The target was a DNA alkylation repair protein from an Acidobacteriota bacterium.

Target sequence: MCFNLFDRTPHAWAKVTQWSSSKDEFVKRTAFALLWSLSVHDKRAGNEPFVQGLVLVERADDDERNFVKKAVNMALRAIGKRNRALNTAAVSVARRLAGSRNATARWVGKDALRETVGRSEETIKRPLTLSAMCCPSQTAPPTP

Starting nanobody binder (both chains numbered sequentially): EVQLVESGGGLVQAGGSLRLSCVASGIDVSINGLAWYRQPPGNERDWVATISRVTIMYADSVKGRFTVSRDNAKNTLYLQMNSLEPEDTATYYCWDLSHQIWGQGTLVTVSS

Folding the sequences together gives this model.
């Protein structure tokens, strides 16, 4: 486990928001890993917190640091898998990012579109090098 | 200092329309995540809509009837409310995600 802070309380969302603006690469990556974990595991939450999560993805779309951009992309994709409404919103975000002037944002958006729009046919696909973004082999201590 | 000031509330008959405004200072509405919430009398605040640079999304209860938009030149967020129902009666609040700041609210009353 990358960070054992997943629970049903509003504290998890406060930490996502707080850490998503950190200058520390691993703290900021942890914010988006937590967002990913909530997106996958919290089946009771409505759409609101995940719409807020999409806004945090937008704000971080130009962060070129490898662990951050991968976690941002993973969170975007996970939100898009929750339901039809969040899928539509996540696809809209991904399309806007894919058209960005910023190379990192373009990658985040284009990679997410390949998954969130679906896979009607096998195409050229490069696997992500970090498929387990939440739990790397070593954890960095949080340093806010 | 970040401030959000809502206006445009009032009394309206069911089926009617109303446009709310949220004038912002200390933030840029063109890039900040902003939202509308409402608090019906005696109830908790409910999410209505969120807008950001690339995201617009609505609560199911208002989708198709309410439209959020902004005027970047006036640094103002809008909520256009159409086909109003008595259940839309509430105090409406503007909210800024980054600073977690609320406006003071504007009351909307929908009579039958």
């Amino acid at each position: 486990m990358c960070f054992n802070l997943f629970d049903r309380t509003p504290h998890a969302w406060a930490k996502v928001t707080q850490w998503s603006s950190s200058k520390d690469e691993f703290v900021k990556r942890t914010a988006f890993a937590l967002l990913w974990s909530l997106s996958v595991h919290d089946k009771r939450a409505g759409n609101e917190p995940f719409v807020q999560g999409l806004v945090l993805v937008e704000r971080a779309d130009d962060d070129e640091r490898n662990f951050v951009k991968k976690a941002v992309n993973m969170a975007l994709r996970a939100i898009g898998k929750r339901n039809r409404a969040l899928n539509t919103a996540a696809v809209s975000v991904a399309r806007r990012l894919a058209g960005s002037r910023n190379a990192t944002a373009r990658w985040v958006g284009k990679d997410a579109l390949r998954e969130t729009v679906g896979r009607s046919e096998e195409t050229i696909k490069r696997p992500l090098t970090l498929s387990a973004m939440c739990c790397p082999s070593q954890t960095a201590p949080p340093t806010p | 200092e970040v401030q959000l000031v809502e206006s445009g509330g009032g009394l309206v008959q069911a089926g009617g329309s109303l446009r709310l405004s949220c004038v912002a200072s200390g933030i840029d509405v063109s890039i900040n995540g902003l939202a509308w919430y409402r608090q019906p009398p005696g109830n908790e605040r409910d999410w209505v809509a969120t807008i950001s640079r690339v995201t617009i999304m609505y609560a199911d209860s208002v989708k198709g009837r309410f439209t959020v938009s902004r005027d970047n030149a006036k640094n103002t967020l809008y909520l256009q409310m159409n086909s109003l129902e008595p259940e839309d009666t509430a105090t409406y609040y503007c909210w800024d995600l980054s600073h977690q700041i609320w406006g003071q609210g504007t009351l909307v009353t929908v009579s039958s």

All structures and effects described here came from computational prediction, not from measurement.

The first design carried Ile31Ser in the binder's CDR1, where isoleucine made no steady target contact. Predicted binding was essentially unchanged, and the starting design remained the incumbent. Serine made no steady contact either, suggesting that this side chain mattered little, although binder Tyr37 lost its hydrogen bond to target Gln52.

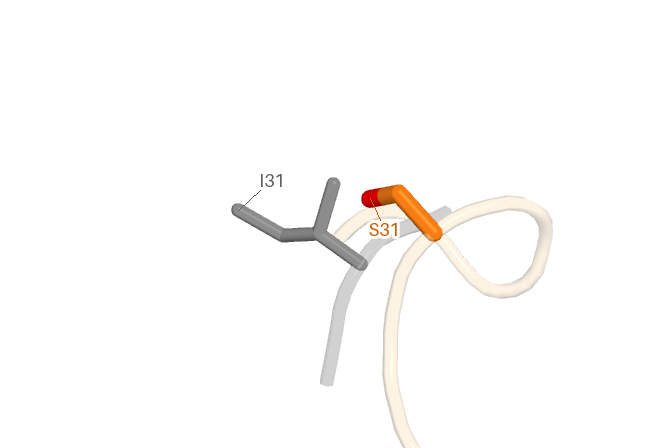
Ile31Ser, with the old side chain in gray and the new in orange; target residues, blue in the close-ups, were too distant to be drawn here. Only one of the repeated predictions is pictured each time, with dashes for its possible hydrogen bonds; the text follows the consensus of the predictions, so the two can differ.

Ser98Phe replaced a CDR3 serine that hydrogen-bonded to target Arg59. The mutation was predicted to boost binding, and this design became the incumbent. Phenylalanine lay against target Val55 and Arg59, and covering this helical surface with a broad nonpolar ring was probably worth more than the hydrogen bond.

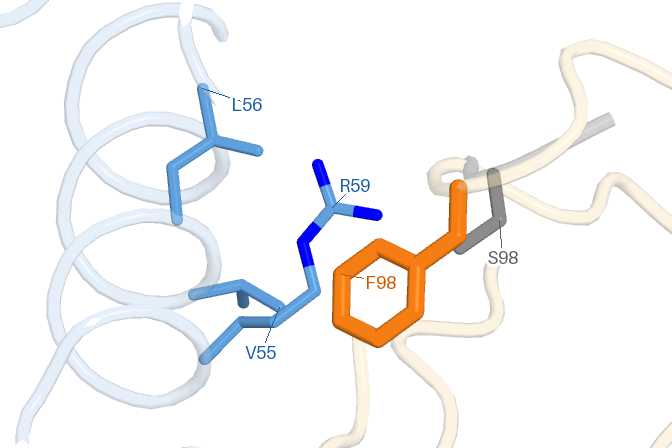
Ser98Phe with target Val55, Leu56 and Arg59.

In CDR2, Thr50Ile altered a residue that rested on target Val51. The design was a comparable predicted binder and was not kept. Isoleucine additionally reached target Gln52 and Val55, and binder Arg53 gained contacts, including a salt bridge, with target Glu58. However, binder Met57 lost touch with target Asn47 and Leu86, so gains and losses may have cancelled.

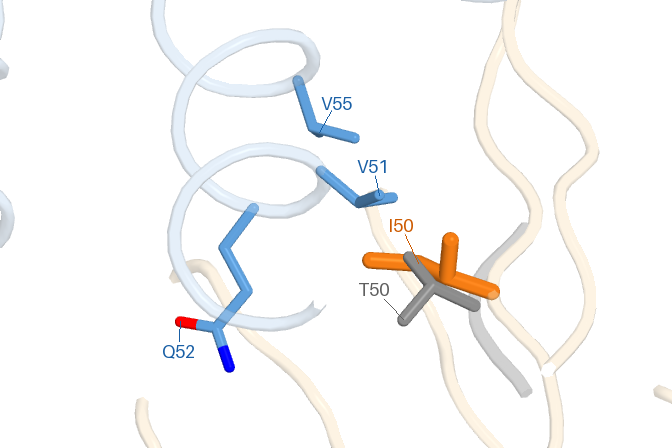
Thr50Ile with target Val51, Gln52 and Val55.

Met57Asp changed a CDR2 methionine that nestled among target Asn47, Val51, Ala85 and Leu86. This design was expected to be a much weaker binder than the incumbent. Aspartate only grazed target Val51, and the binder shifted position. A short, charged side chain was presumably unable to fill this largely nonpolar patch and costly to bury there.

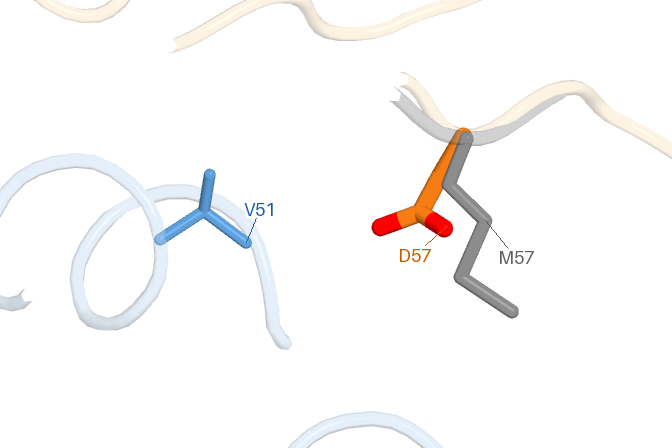
Met57Asp with target Val51, the old binder superimposed on the new pose.

Phe98Leu exchanged the ring that covered target Val55 and Arg59. It was predicted to diminish binding, so phenylalanine stayed. Leucine kept the contact with Arg59 but not Val55, suggesting that nonpolar character was insufficient without the ring's reach.

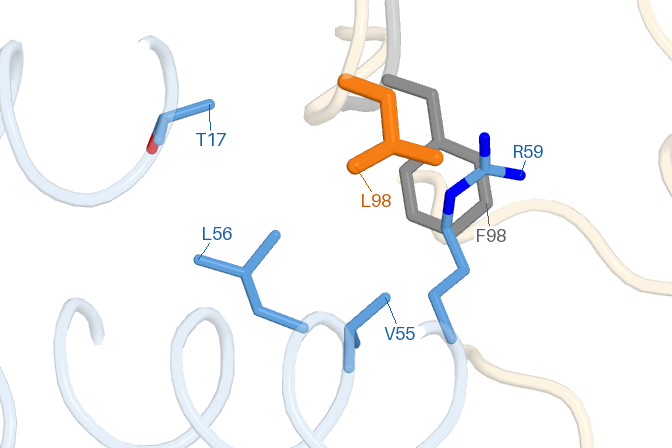
Phe98Leu with target Thr17, Val55, Leu56 and Arg59.

Gly33Arg added a side chain in CDR1, where glycine only brushed target Val55. The result was a far poorer predicted binder, and the complex could not be modelled with confidence. No new contacts could therefore be assigned, but there was probably too little room beside the target helix for a long, charged residue.

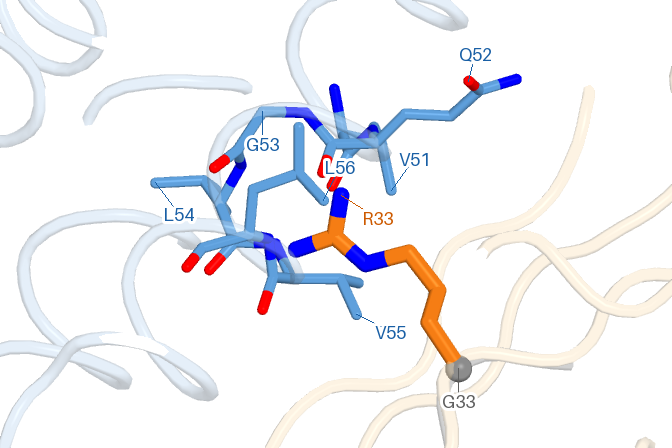
Gly33Arg laid onto the earlier design's pose, with target residues Val51 through Leu56.

Leu97Phe enlarged a CDR3 residue that sat against target Gln52, Val55 and Leu56. The design was expected to be a weaker binder and was set aside. Phenylalanine retained Gln52 and Val55 but lost Leu56; the flat ring may have fitted this spot less well than branched leucine.

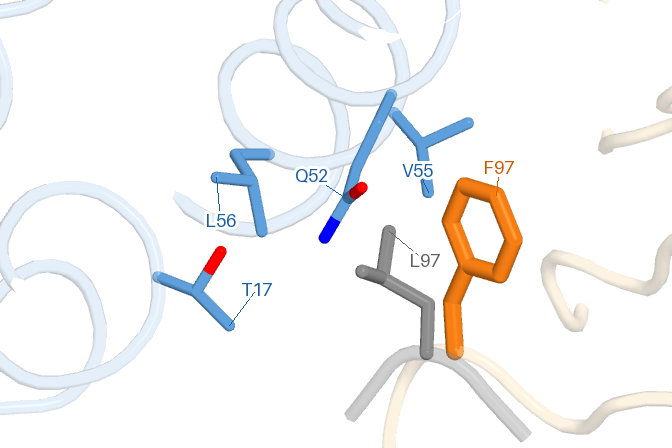
Leu97Phe with target Thr17, Gln52, Val55 and Leu56.

The next design combined Leu97Phe with Phe98Val, changing two neighbours that together covered target Gln52, Val55, Leu56 and Arg59. The pair was predicted to diminish binding relative to the incumbent. This time binder Phe97 kept all three of leucine's partners, whereas binder Val98 touched only Arg59. The loss of target Val55 echoed Phe98Leu, but either mutation could have contributed.

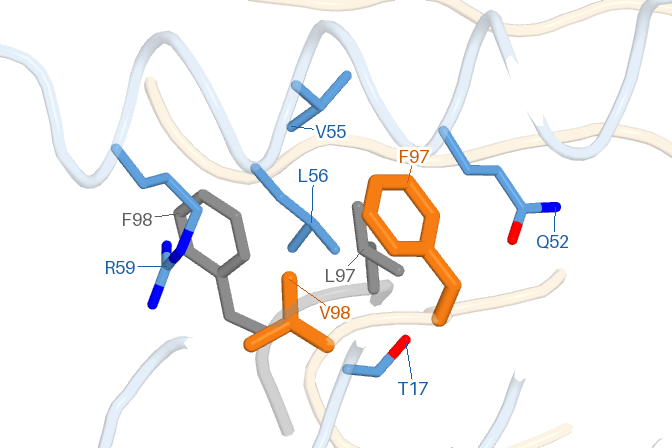
Leu97Phe and Phe98Val with target Thr17, Gln52, Val55, Leu56 and Arg59.

Gln100Arg replaced a CDR3 glutamine that touched target Thr17. Predicted binding stayed about level, and the incumbent was retained. Arginine touched target Ala14 instead, while the contact with target Leu56 passed from binder Leu97 to Phe98. These appeared to be even exchanges, and the new charge found no partner.

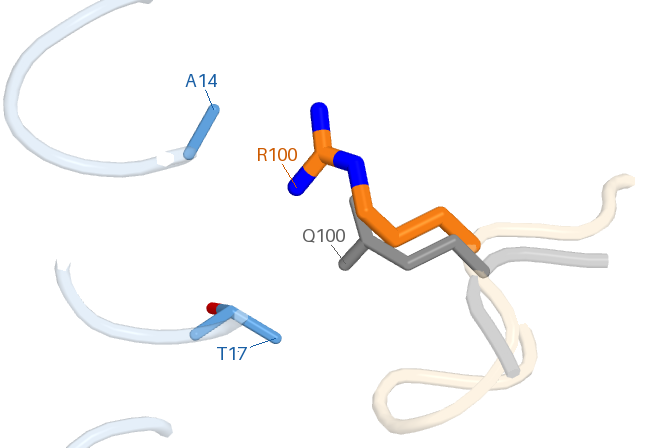
Gln100Arg with target Ala14 and Thr17.

Thr50Tyr put an aromatic ring in place of the binder threonine resting on target Val51. This design was expected to be a much weaker binder and was discarded. Tyrosine contacted target Glu48, Val51 and Gln52, while binder Met57 lost target Asn47. The contacts alone did not explain so large a drop; since isoleucine had been tolerated, the ring may simply have been too bulky.

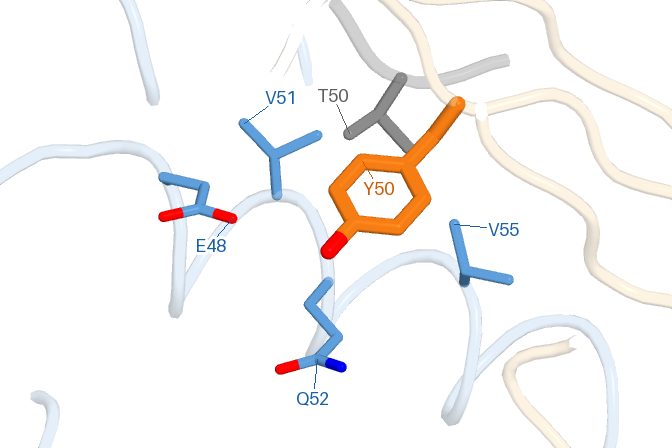
Thr50Tyr with target Glu48, Val51, Gln52 and Val55.

Val54Arg altered a CDR2 valine lying against target Glu58, Val93 and Arg96. It gave a poorer predicted binder than the incumbent. Arginine formed a salt bridge with target Asp61 and still touched Arg96, and binder Phe98 gained target Leu56, but the contacts with Glu58 and Val93 disappeared. Lost packing and a positive charge beside Arg96 probably outweighed the salt bridge.

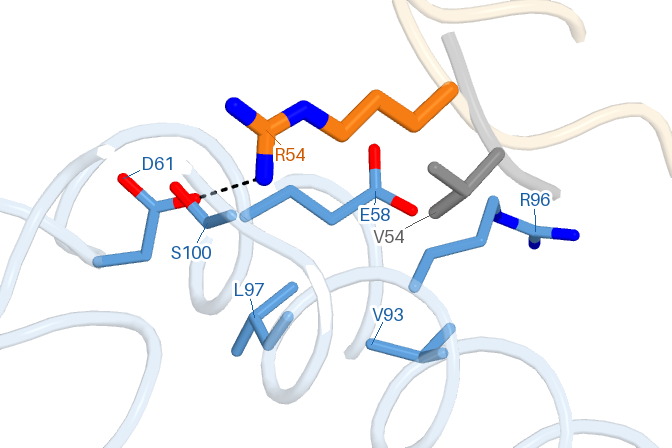
Val54Arg with target Glu58, Asp61, Val93, Arg96, Leu97 and Ser100.

Ile31Ser was then paired with Thr55Val. Binder Ile31 had no steady partner, whereas Thr55, in CDR2, hydrogen-bonded to target Glu58 through both side chain and backbone. The design was a better predicted binder and became the incumbent, carrying both mutations forward. Ser31 again lacked steady contacts, and the new valine lightly touched target Val51, Leu54, Glu58 and Val93. The threonine's hydrogen bonds were gone, as was the salt bridge from binder Arg53 to target Asp61. Because Ile31Ser alone had been neutral, Thr55Val was the likelier cause, perhaps because a methyl group suited these mostly nonpolar surroundings better than a hydroxyl.

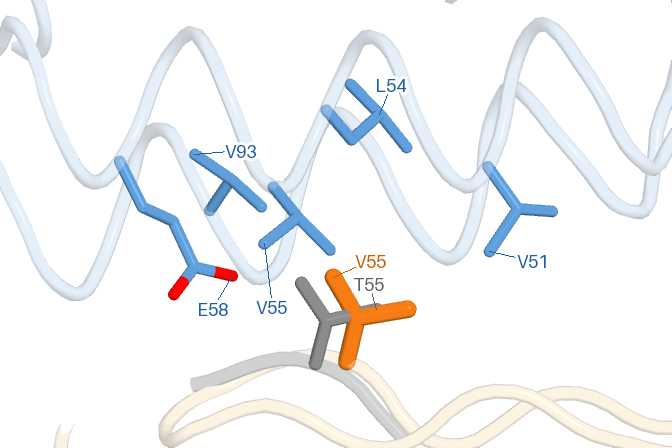
Thr55Val with target Val51, Leu54, Val55, Glu58 and Val93.

Val54Glu changed the binder valine that now contacted target Glu58, Ser92, Val93 and Arg96. It was predicted to leave binding much the same and was not adopted. Glutamate kept Val93 and Arg96, formed a salt bridge with the latter, and made hydrogen bonds to Ser92 and, through backbone, Glu58. Binder Val55 also settled against target Leu54. The polar gains may only have repaid the cost of partly burying a charge.

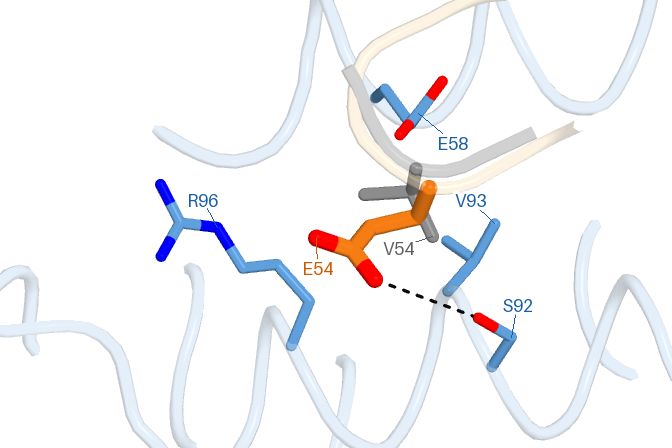
Val54Glu with target Glu58, Ser92, Val93 and Arg96.

Val54Leu lengthened the same valine, amid target Glu58, Ser92, Val93 and Arg96, without adding charge. The mutation was predicted to boost binding and entered the incumbent. Leucine lost Ser92 but kept the other three, reached target Leu97 and made a backbone hydrogen bond to Glu58. Binder Arg53 gained packing, a backbone hydrogen bond and a salt bridge with Glu58, and its charge no longer sat close to that of target Arg96. Fuller nonpolar packing and a better-placed neighbour probably both helped.

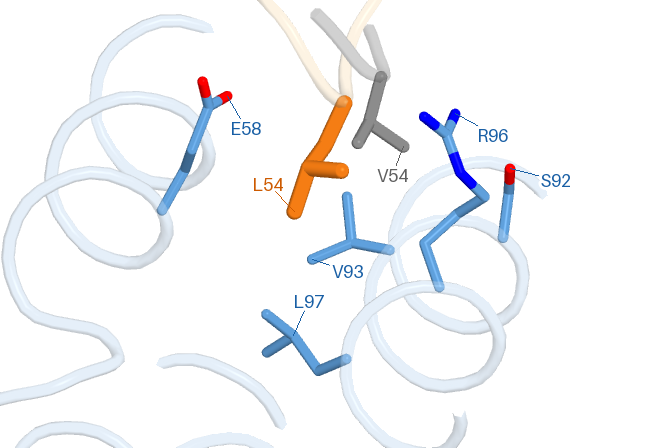
Val54Leu with target Glu58, Ser92, Val93, Arg96 and Leu97.

Met57Tyr was tested together with Phe98Leu. Binder Met57 had touched target Val51, Ala85 and Ala89, and Phe98 had covered target Val55, Leu56 and Arg59. The design was expected to bind about as well as the incumbent, which stood. Tyrosine kept Val51 and Ala89, lost Ala85 and hydrogen-bonded to target Asn47, while leucine touched only Arg59. Since Phe98Leu had been unfavorable earlier, tyrosine may have compensated, but it was never tested alone.

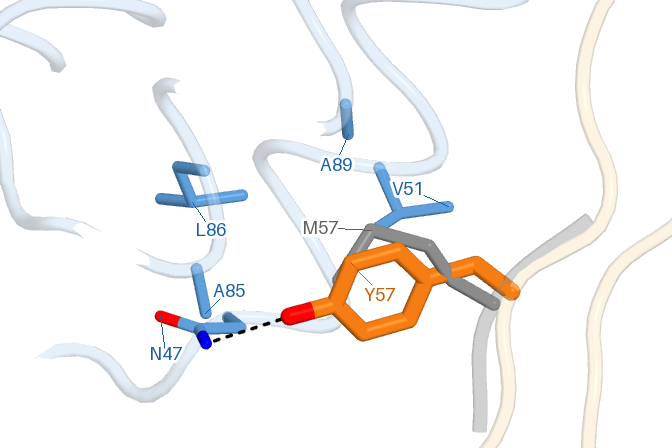
Met57Tyr with target Asn47, Val51, Ala85, Leu86 and Ala89.

The best design overall thus carried Ile31Ser, Val54Leu, Thr55Val and Ser98Phe. It was a far better predicted binder than the starting nanobody, with a confidently modelled interface.

Final sequence: EVQLVESGGGLVQAGGSLRLSCVASGIDVSSNGLAWYRQPPGNERDWVATISRLVIMYADSVKGRFTVSRDNAKNTLYLQMNSLEPEDTATYYCWDLFHQIWGQGTLVTVSS

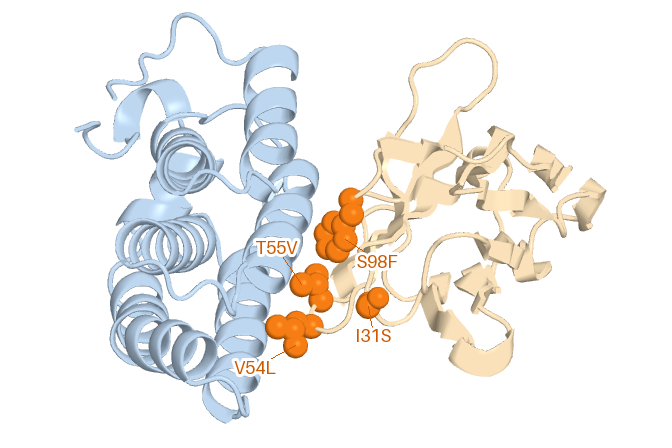
The whole final complex, with the target in pale blue, the binder in pale orange and the mutated side chains as orange spheres.

Overall, the predictions favored nonpolar side chains fitted to the target helix bearing Val51, Val55 and Leu56 and to the nearby surface from Ala85 to Leu97. In the binder, that meant leucine at 54, probably valine at 55, methionine or possibly tyrosine at 57, leucine at 97 and phenylalanine at 98. Framework Tyr37 and Trp47 held the region around target Glu48, while binder Ser52 and Arg53 supplied polar contacts to target Glu58 and, for Arg53, Asp61; none of these four was varied. Binder positions 31 and 100 tolerated the changes tried, and position 50 accepted threonine or isoleucine. The predictions disfavored arginine at 33 or 54, aspartate at 57, aromatic rings at 50 or 97, and smaller side chains at 98. New salt bridges did not by themselves improve predicted binding.